Scientist: Our target is an aldehyde-activating protein from Alphaproteobacteria, possibly just one domain of it. What is the site like?

Colleague: It spans several strands and their neighboring loops and helices, along with the C-terminal tail. Every structure and outcome here reflects a computed view of the interface, with nothing measured in a lab.

Scientist: The target sequence is MSQSETRGGGCLCGKIRYSVPSEPAGVVVCHCEDCQKQTASAFSLIAIYQQADVAVQGECSVFETTGASGSPVQRNFCGNCGSPIYSETHSGREAGLAFLKAGTLDDVSDLAPTAHFWVSSKQPWVQLPEGAVAIPKE

The starting minibinder, our first incumbent, is SLLFFLMLSPKKQKHAIEIAEHTAREIRRTRRRGRRLLREAGGSRRGRRRVRRETRRAIERLHFQFEIYMLILENGEQV

Backbone model:
Amino acid sequence: MSQSETRGGGCLCGKIRYSVPSEPAGVVVCHCEDCQKQTASAFSLIAIYQQADVAVQGECSVFETTGASGSPVQRNFCGNCGSPIYSETHSGREAGLAFLKAGTLDDVSDLAPTAHFWVSSKQPWVQLPEGAVAIPKE
Amino acid sequence: SLLFFLMLSPKKQKHAIEIAEHTAREIRRTRRRGRRLLREAGGSRRGRRRVRRETRRAIERLHFQFEIYMLILENGEQV
């Protein structure tokens, strides 16, 4: 198959590397406060993949939080350099999904988000693209 | 499914419609791009077969994306 059908990424220090399909199933932004804190940024940029399509080398550390729904959110990160790599939610795991932190991809220049979630906690100076799906909470 | 939609709260129903309309627009855009690329491939059987395959895969990805965005909406995922 074509080599252009995959892209790579990893943590800052290089101890964790991964390979994923070139085209994610979706690209979204999460504006929730937990994502802001975990990424140390105004929001989290997420590329969504099927878990089976994510090939990871190296071992992530895991930090678990309880989401607004009461269900666990497992946040996988590099224990050496702190880079967040991907998140797993209860319902996402049951559906076989991985929520990859797109900022750890080697090239994200073509992965513009098409949906924004938790915009009720969006920083006021962040402007949403015209026509983007925007969900306040939930 | 229509039954699943009706079980959502009114607020989530509004957002589910927004997600569906976005998906529908992207499918139409993808089909238009596919038709243009077929014209550009001309008489090349290999080229036309590739364009048809890629267009189908892109539409399948949009249907899957719809399912994912609905899952995030339904469960209030903090990803």

What happens with the binder replacements Leu73→Ile and Asn75→Leu?

Colleague: The design ranks far worse, with no reliable pose. Leu73 only grazes the target, while Asn75 hydrogen-bonds to target Ser91. Leucine's side chain cannot make that bond, though either replacement could be responsible.

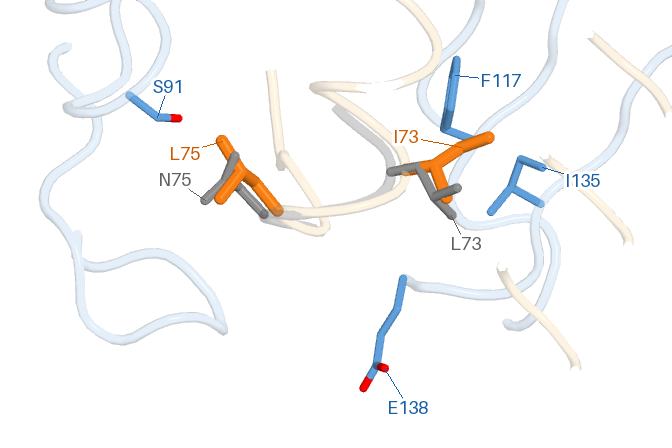
Leu73→Ile and Asn75→Leu near target Ser91, Phe117 and Ile135, with old side chains gray, new ones orange and target residues blue. The close-ups each come from a single predicted structure, whose polar contacts are dashed; the text follows the consensus of the predictions, so the two can differ.

Scientist: How about His22→Leu with Val79→Phe?

Colleague: Predicted binding is stronger, and this becomes the incumbent. Leu22, in helix 2, keeps histidine's contact with target Val133 and adds Thr114. At the binder's tip, Phe79 retains valine's packing on target Ile46 and Phe99, reaches Cys30 and adds a backbone hydrogen bond to Arg75. Fuller nonpolar packing plausibly outweighs some losses elsewhere, but the credit is shared.

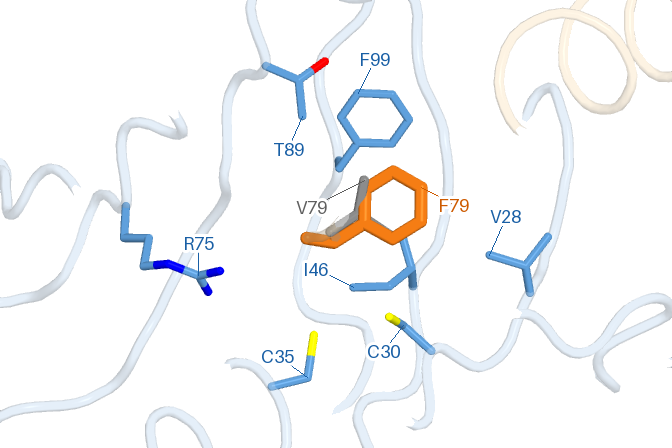
Val79→Phe among target Cys30, Ile46, Arg75 and Phe99.

Scientist: Next come Glu74→Lys and Gly76→Asn.

Colleague: The ranking is about the same, so the incumbent stays. Position 74 has no lasting target contact with either charge. In the terminal loop, Asn76 gives up glycine's backbone hydrogen bond to target Glu138, which suggests that bond is dispensable.

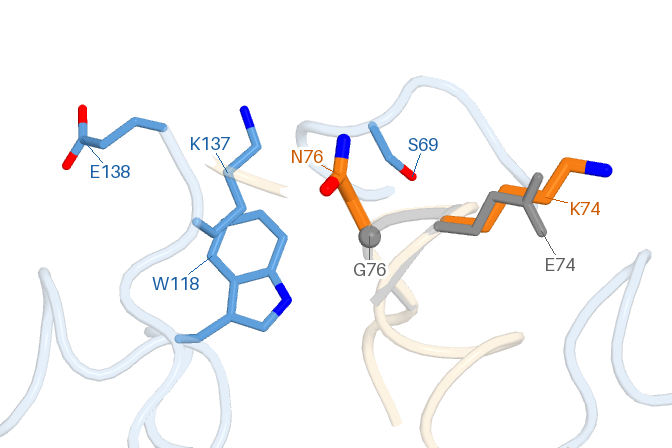
Glu74→Lys and Gly76→Asn, with target Ser69, Trp118, Lys137 and Glu138.

Scientist: And Leu73→Lys with Gly76→Asp?

Colleague: Predicted affinity is lower. The incumbent's Leu73 rests against target Ile135, which lysine hardly reaches, and Asp76 loses the backbone bond to Glu138. Since that bond seems dispensable, the likelier costs are lost nonpolar packing or an acid near the target's glutamate.

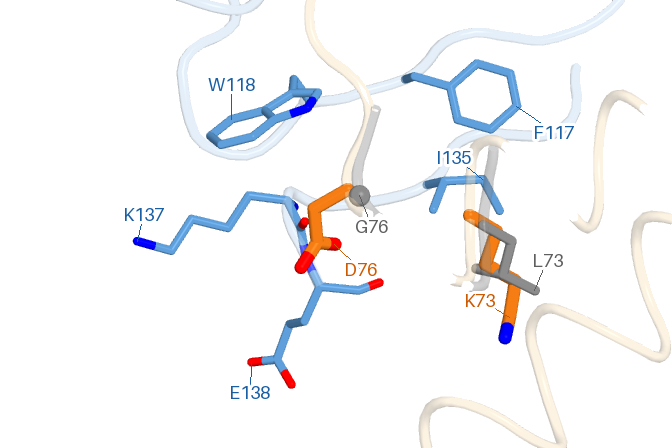
Leu73→Lys and Gly76→Asp beside target Phe117, Ile135 and Glu138.

Scientist: What do Arg61→Tyr, Phe64→Trp and Phe79→Trp do?

Colleague: They are predicted to diminish binding greatly. In helix 3, Tyr61 trades arginine's contact with target Glu23 for a hydrogen bond to the Pro24 backbone. Trp64 keeps target Ala25 but loses Gln50, while Trp79 adds Val28 and Phe117. The contacts don't explain so large a drop, though bulky rings may fit awkwardly.

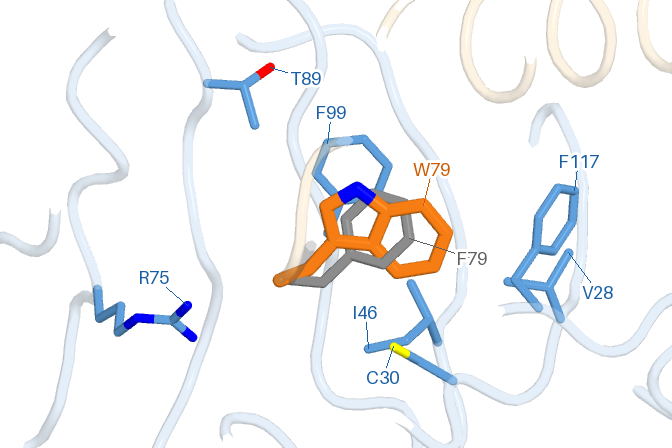
Phe79→Trp amid target Val28, Cys30, Ile46, Phe99 and Phe117.

Scientist: Take Tyr69→Phe, Gly76→Asp and Glu77→Asp.

Colleague: Predicted binding is essentially unchanged, and we keep the incumbent. Phe69 loses tyrosine's hydrogen bonds to target Thr114 and the Val27 backbone, but still lies on Val28 and Ala115 and adds Phe117. The ring may matter more than the hydroxyl. Asp76 now just touches target Glu138, and the shorter Asp77 keeps its bond to Ser91 while losing the one to Thr89. Asp76 being tolerated here points toward Lys73 as the earlier problem.

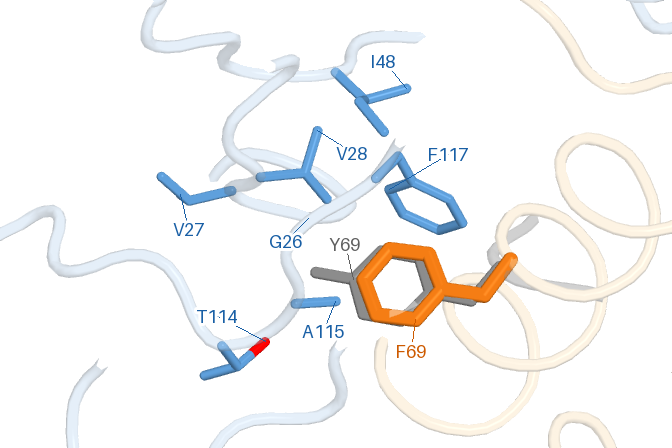
Tyr69→Phe against target Val27, Val28, Thr114, Ala115 and Phe117.

Scientist: What about Lys12→Met, Ile72→Asn and Phe79→Asn?

Colleague: That ranks far worse and yields no dependable pose. Lys12 normally touches target Glu138, Ile72 sits on Phe117, and Phe79 lies against Cys30, Ile46 and Phe99. Polar amides are probably poor partners for those greasy surfaces.

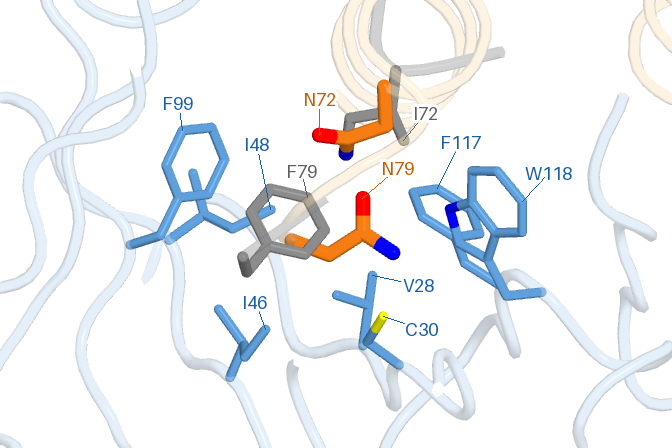
Ile72→Asn and Phe79→Asn near target Ile46, Phe99 and Phe117.

Scientist: Suppose we have Ile19→Gln and Phe64→Glu.

Colleague: Predicted affinity is much lower. Gln19 touches target Val133 more than isoleucine does, but Glu64 abandons phenylalanine's packing on Ala25 and Gln50, and binder Leu22 leaves target Thr114. A charge seems ill suited to covering alanine's small nonpolar surface.

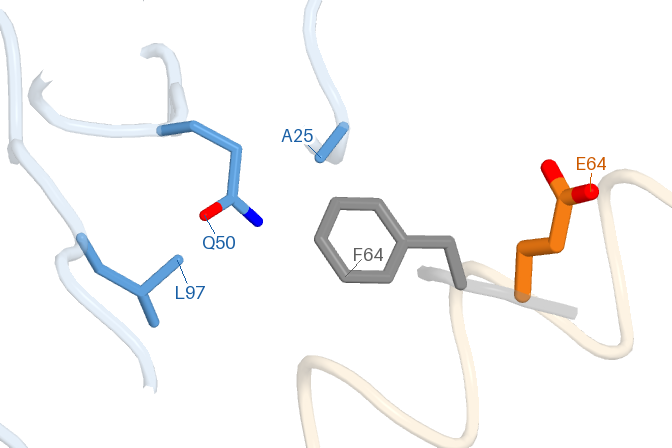
Phe64→Glu by target Ala25, Gln50 and Leu97.

Scientist: How does a round with Phe64→Leu, Gly76→Asn and Glu77→Met go?

Colleague: It is predicted to boost binding, making it the new incumbent. Leu64 still covers target Ala25, though not Gln50, and Asn76 rests on Glu138 without glycine's backbone bond. Met77 sheds glutamate's hydrogen bonds to target Thr89 and Ser91, keeps its backbone bond to Trp118, and packs on Thr89 and Phe99. Binder Gln78 also gains hydrogen bonds to target Ser69. Methionine's flexible nonpolar chain may suit the aromatic surface, although its effect isn't isolated.

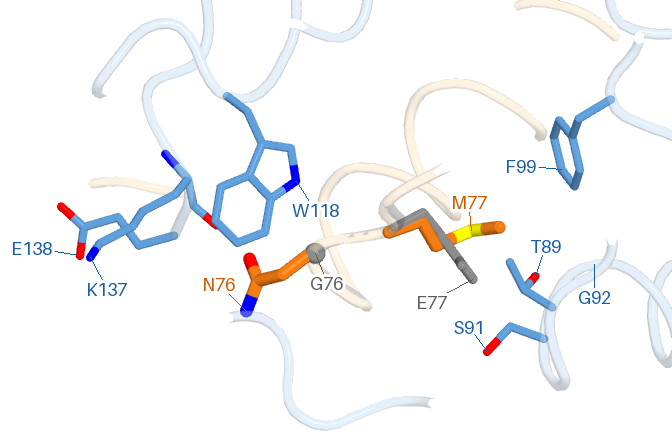
Gly76→Asn and Glu77→Met, with target Thr89, Phe99, Trp118 and Glu138.

Scientist: From there, Lys12→Gly, Arg61→Val and Leu64→Gln?

Colleague: Predicted binding is weaker. Gly12 and Val61 scarcely reach target Glu138 and Glu23, which the long basic side chains touch, and Gln64 lets go of Ala25. Both charge complementarity and nonpolar cover may suffer.

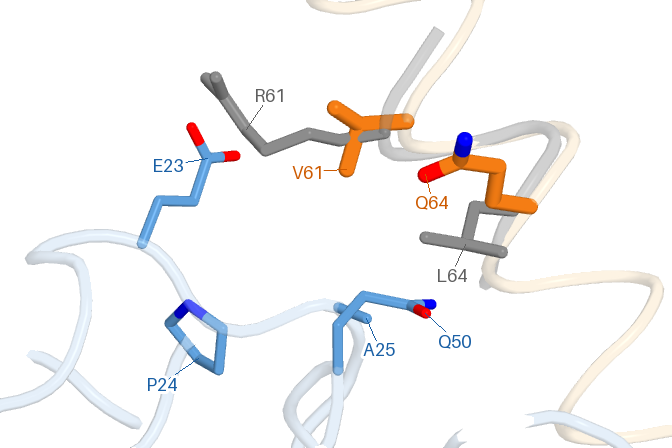
Arg61→Val and Leu64→Gln near target Glu23, Pro24 and Ala25.

Scientist: And Arg61→Val paired with Gln78→Tyr?

Colleague: The pair ranks worse. Valine again falls short of target Glu23. Tyr78 lies against target Gly67, Ala68 and Trp118, but loses glutamine's hydrogen bonds to Ala68 and Ser69 and its contact with Cys32. An amide probably matches this loop's polar groups better than a ring does.

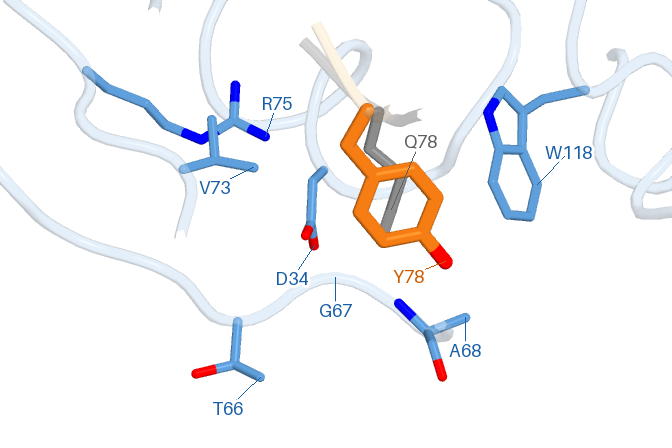
Gln78→Tyr beside target Gly67, Ala68 and Trp118.

Scientist: Consider Gln65→Glu, Tyr69→Lys and Asn76→Leu.

Colleague: The design ranks far worse, and its placement is unreliable. Gln65 only brushes the target and Asn76 touches its Glu138, whereas Tyr69 covers target Gly26, Val28 and Ala115. Exchanging that ring for a charge is my main suspect.

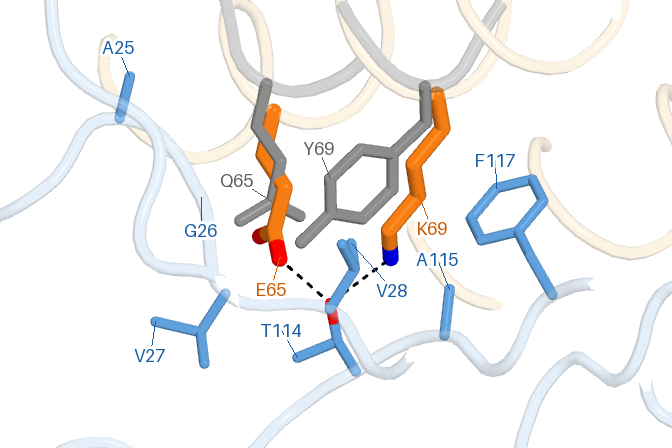
Gln65→Glu and Tyr69→Lys near target Gly26, Val28, Thr114 and Ala115.

Scientist: What comes of Lys12→Pro and Ile72→Lys?

Colleague: A far worse ranking, with no trustworthy pose. Proline removes the lysine beside target Glu138 and may distort helix 2. Lys72 puts a charge where isoleucine meets target Phe117. Either could be disruptive.

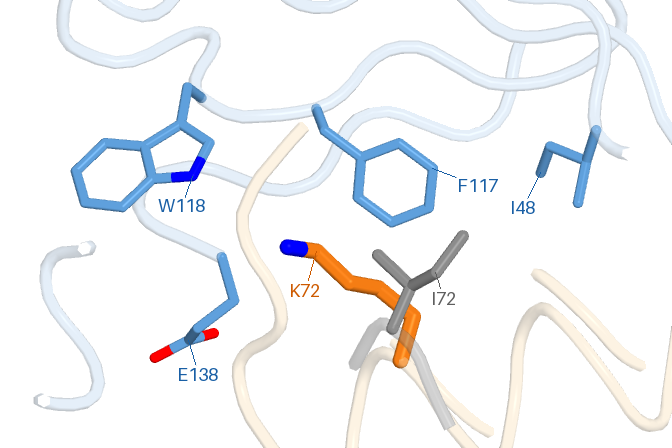
Ile72→Lys with target Ile48, Phe117 and Trp118.

Scientist: Then Leu22→Gln, Glu54→Asn and Asn75→Pro?

Colleague: These are predicted to diminish binding sharply. Gln22 keeps leucine's contacts and even hydrogen-bonds to the target Thr114 backbone. However, Asn54 loses contact with target Met1, and Pro75 loses the bond to Ser91. Binder Met77 and Gln78 also shed contacts, so proline may be unsettling the end of helix 3 and the loop beyond.

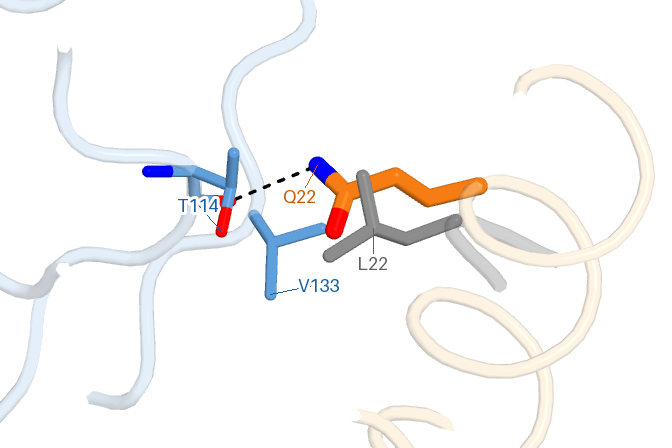
Leu22→Gln against target Thr114 and Val133.

Scientist: How do Glu18→Tyr, Arg61→Ala and Leu71→Phe fare?

Colleague: Predicted affinity drops. Tyr18 touches target Val133 as glutamate does, and Phe71 extends beyond Ser91 to Ala95 and Leu97. But Ala61 loses target Glu23, while binder Leu64 and Leu73 lose their packing. The larger ring may displace helix 3, or the missing arginine may be the cost.

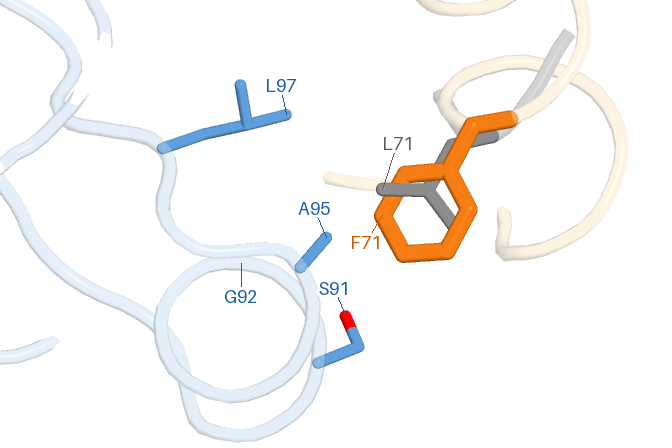
Leu71→Phe near target Ser91, Ala95 and Leu97.

Scientist: What of Lys12→His, Asn76→Leu and Phe79→Asp?

Colleague: That ranks far worse, without a credible pose. The first two replacements alter residues touching target Glu138. Asp79 brings a carboxylate to where the ring meets target Ile46 and Phe99, and burying that charge would likely be expensive.

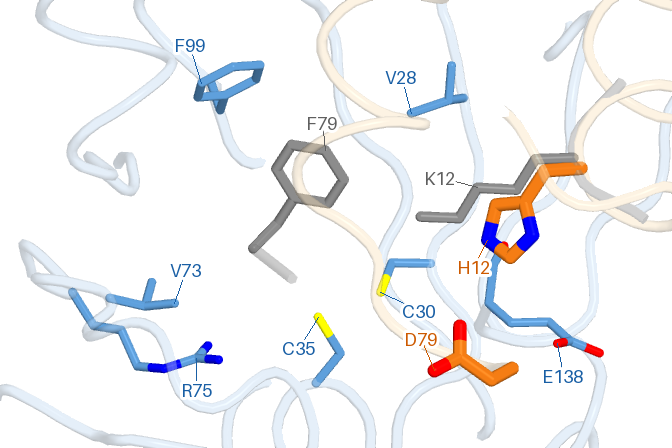
Lys12→His and Phe79→Asp overlaid on the incumbent's pose, with target Cys30, Phe99 and Glu138.

Scientist: Now Arg61→Glu, Ile68→Val and Phe79→Tyr.

Colleague: Predicted binding is much weaker. Glu61 sets a negative charge close to target Glu23, probably causing repulsion. Val68 still meets target Ile48 and Leu97, with less bulk. Tyr79 keeps the ring's packing and adds target Val28, but brings a hydroxyl into nonpolar surroundings, and binder Gln78 loses its hold on the target Ser69 side chain.

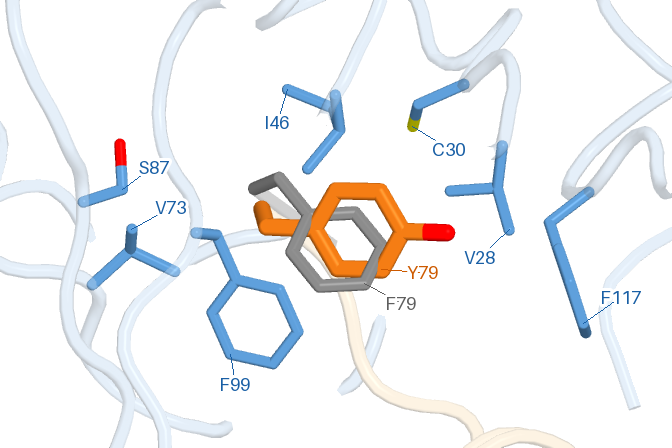
Phe79→Tyr among target Val28, Cys30, Ile46 and Phe99.

Scientist: And Lys12→Arg, Ile19→Leu and Tyr69→Ile?

Colleague: The result ranks far worse. Arg12 gains hydrogen bonds to the backbone of target Lys137 and Glu138, but Leu19 loses Ile135 and binder Leu22 slips off target Val133. Ile69 lacks tyrosine's hydrogen bonds yet touches the same residues as the tolerated Phe69. I infer that a flat ring matters there, or that helix 2's packing does.

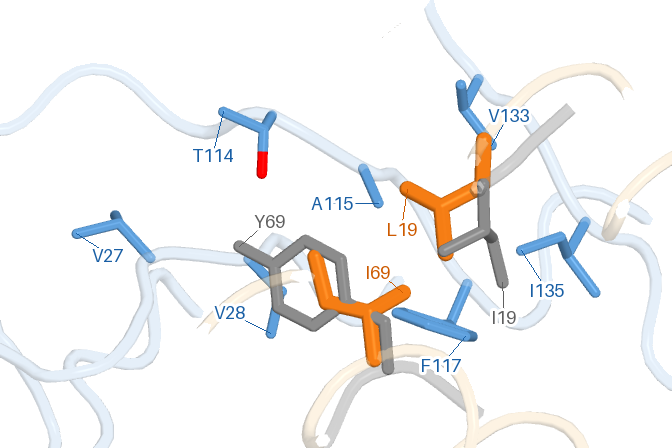
Ile19→Leu and Tyr69→Ile, with target Val28, Ala115, Phe117, Val133 and Ile135.

Scientist: Which design is best overall?

Colleague: The incumbent carrying His22→Leu, Phe64→Leu, Gly76→Asn, Glu77→Met and Val79→Phe. It ranks far better than the start, and its interface is predicted with confidence. Its sequence is SLLFFLMLSPKKQKHAIEIAELTAREIRRTRRRGRRLLREAGGSRRGRRRVRRETRRAIERLHLQFEIYMLILENNMQF

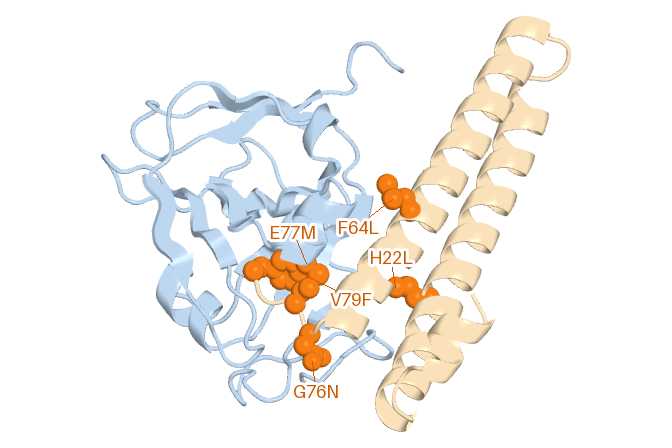
The final complex, with the target pale blue, the binder pale orange and side chains that differ from the start as orange spheres.

Scientist: So what does this target want from a binder?

Colleague: With the caveat that replacements always come in groups, the predictions favor a nonpolar core: Phe79 on target Cys30, Ile46 and Phe99, Met77 alongside, and an aromatic ring at binder position 69 over target Val28 and Ala115. Binder Leu64, Ile68, Ile72 and Leu73 extend that surface, while Ile19 and Leu22 cover the target's Ile135 and Val133.

Around it, they favor binder Arg61 near target Glu23, Gln78 bonding to the Ala68–Ser69 loop, and Asn75 at Ser91. Binder positions 74 and 76 look more forgiving. They disfavor polar or charged side chains at binder positions 64, 72 and 79, lysine at 69 or 73, an acid or a short side chain at 61, and proline in the helices. Larger rings that simply touch more of the target bring no predicted gain in the combinations with Trp79, Tyr79 or Phe71.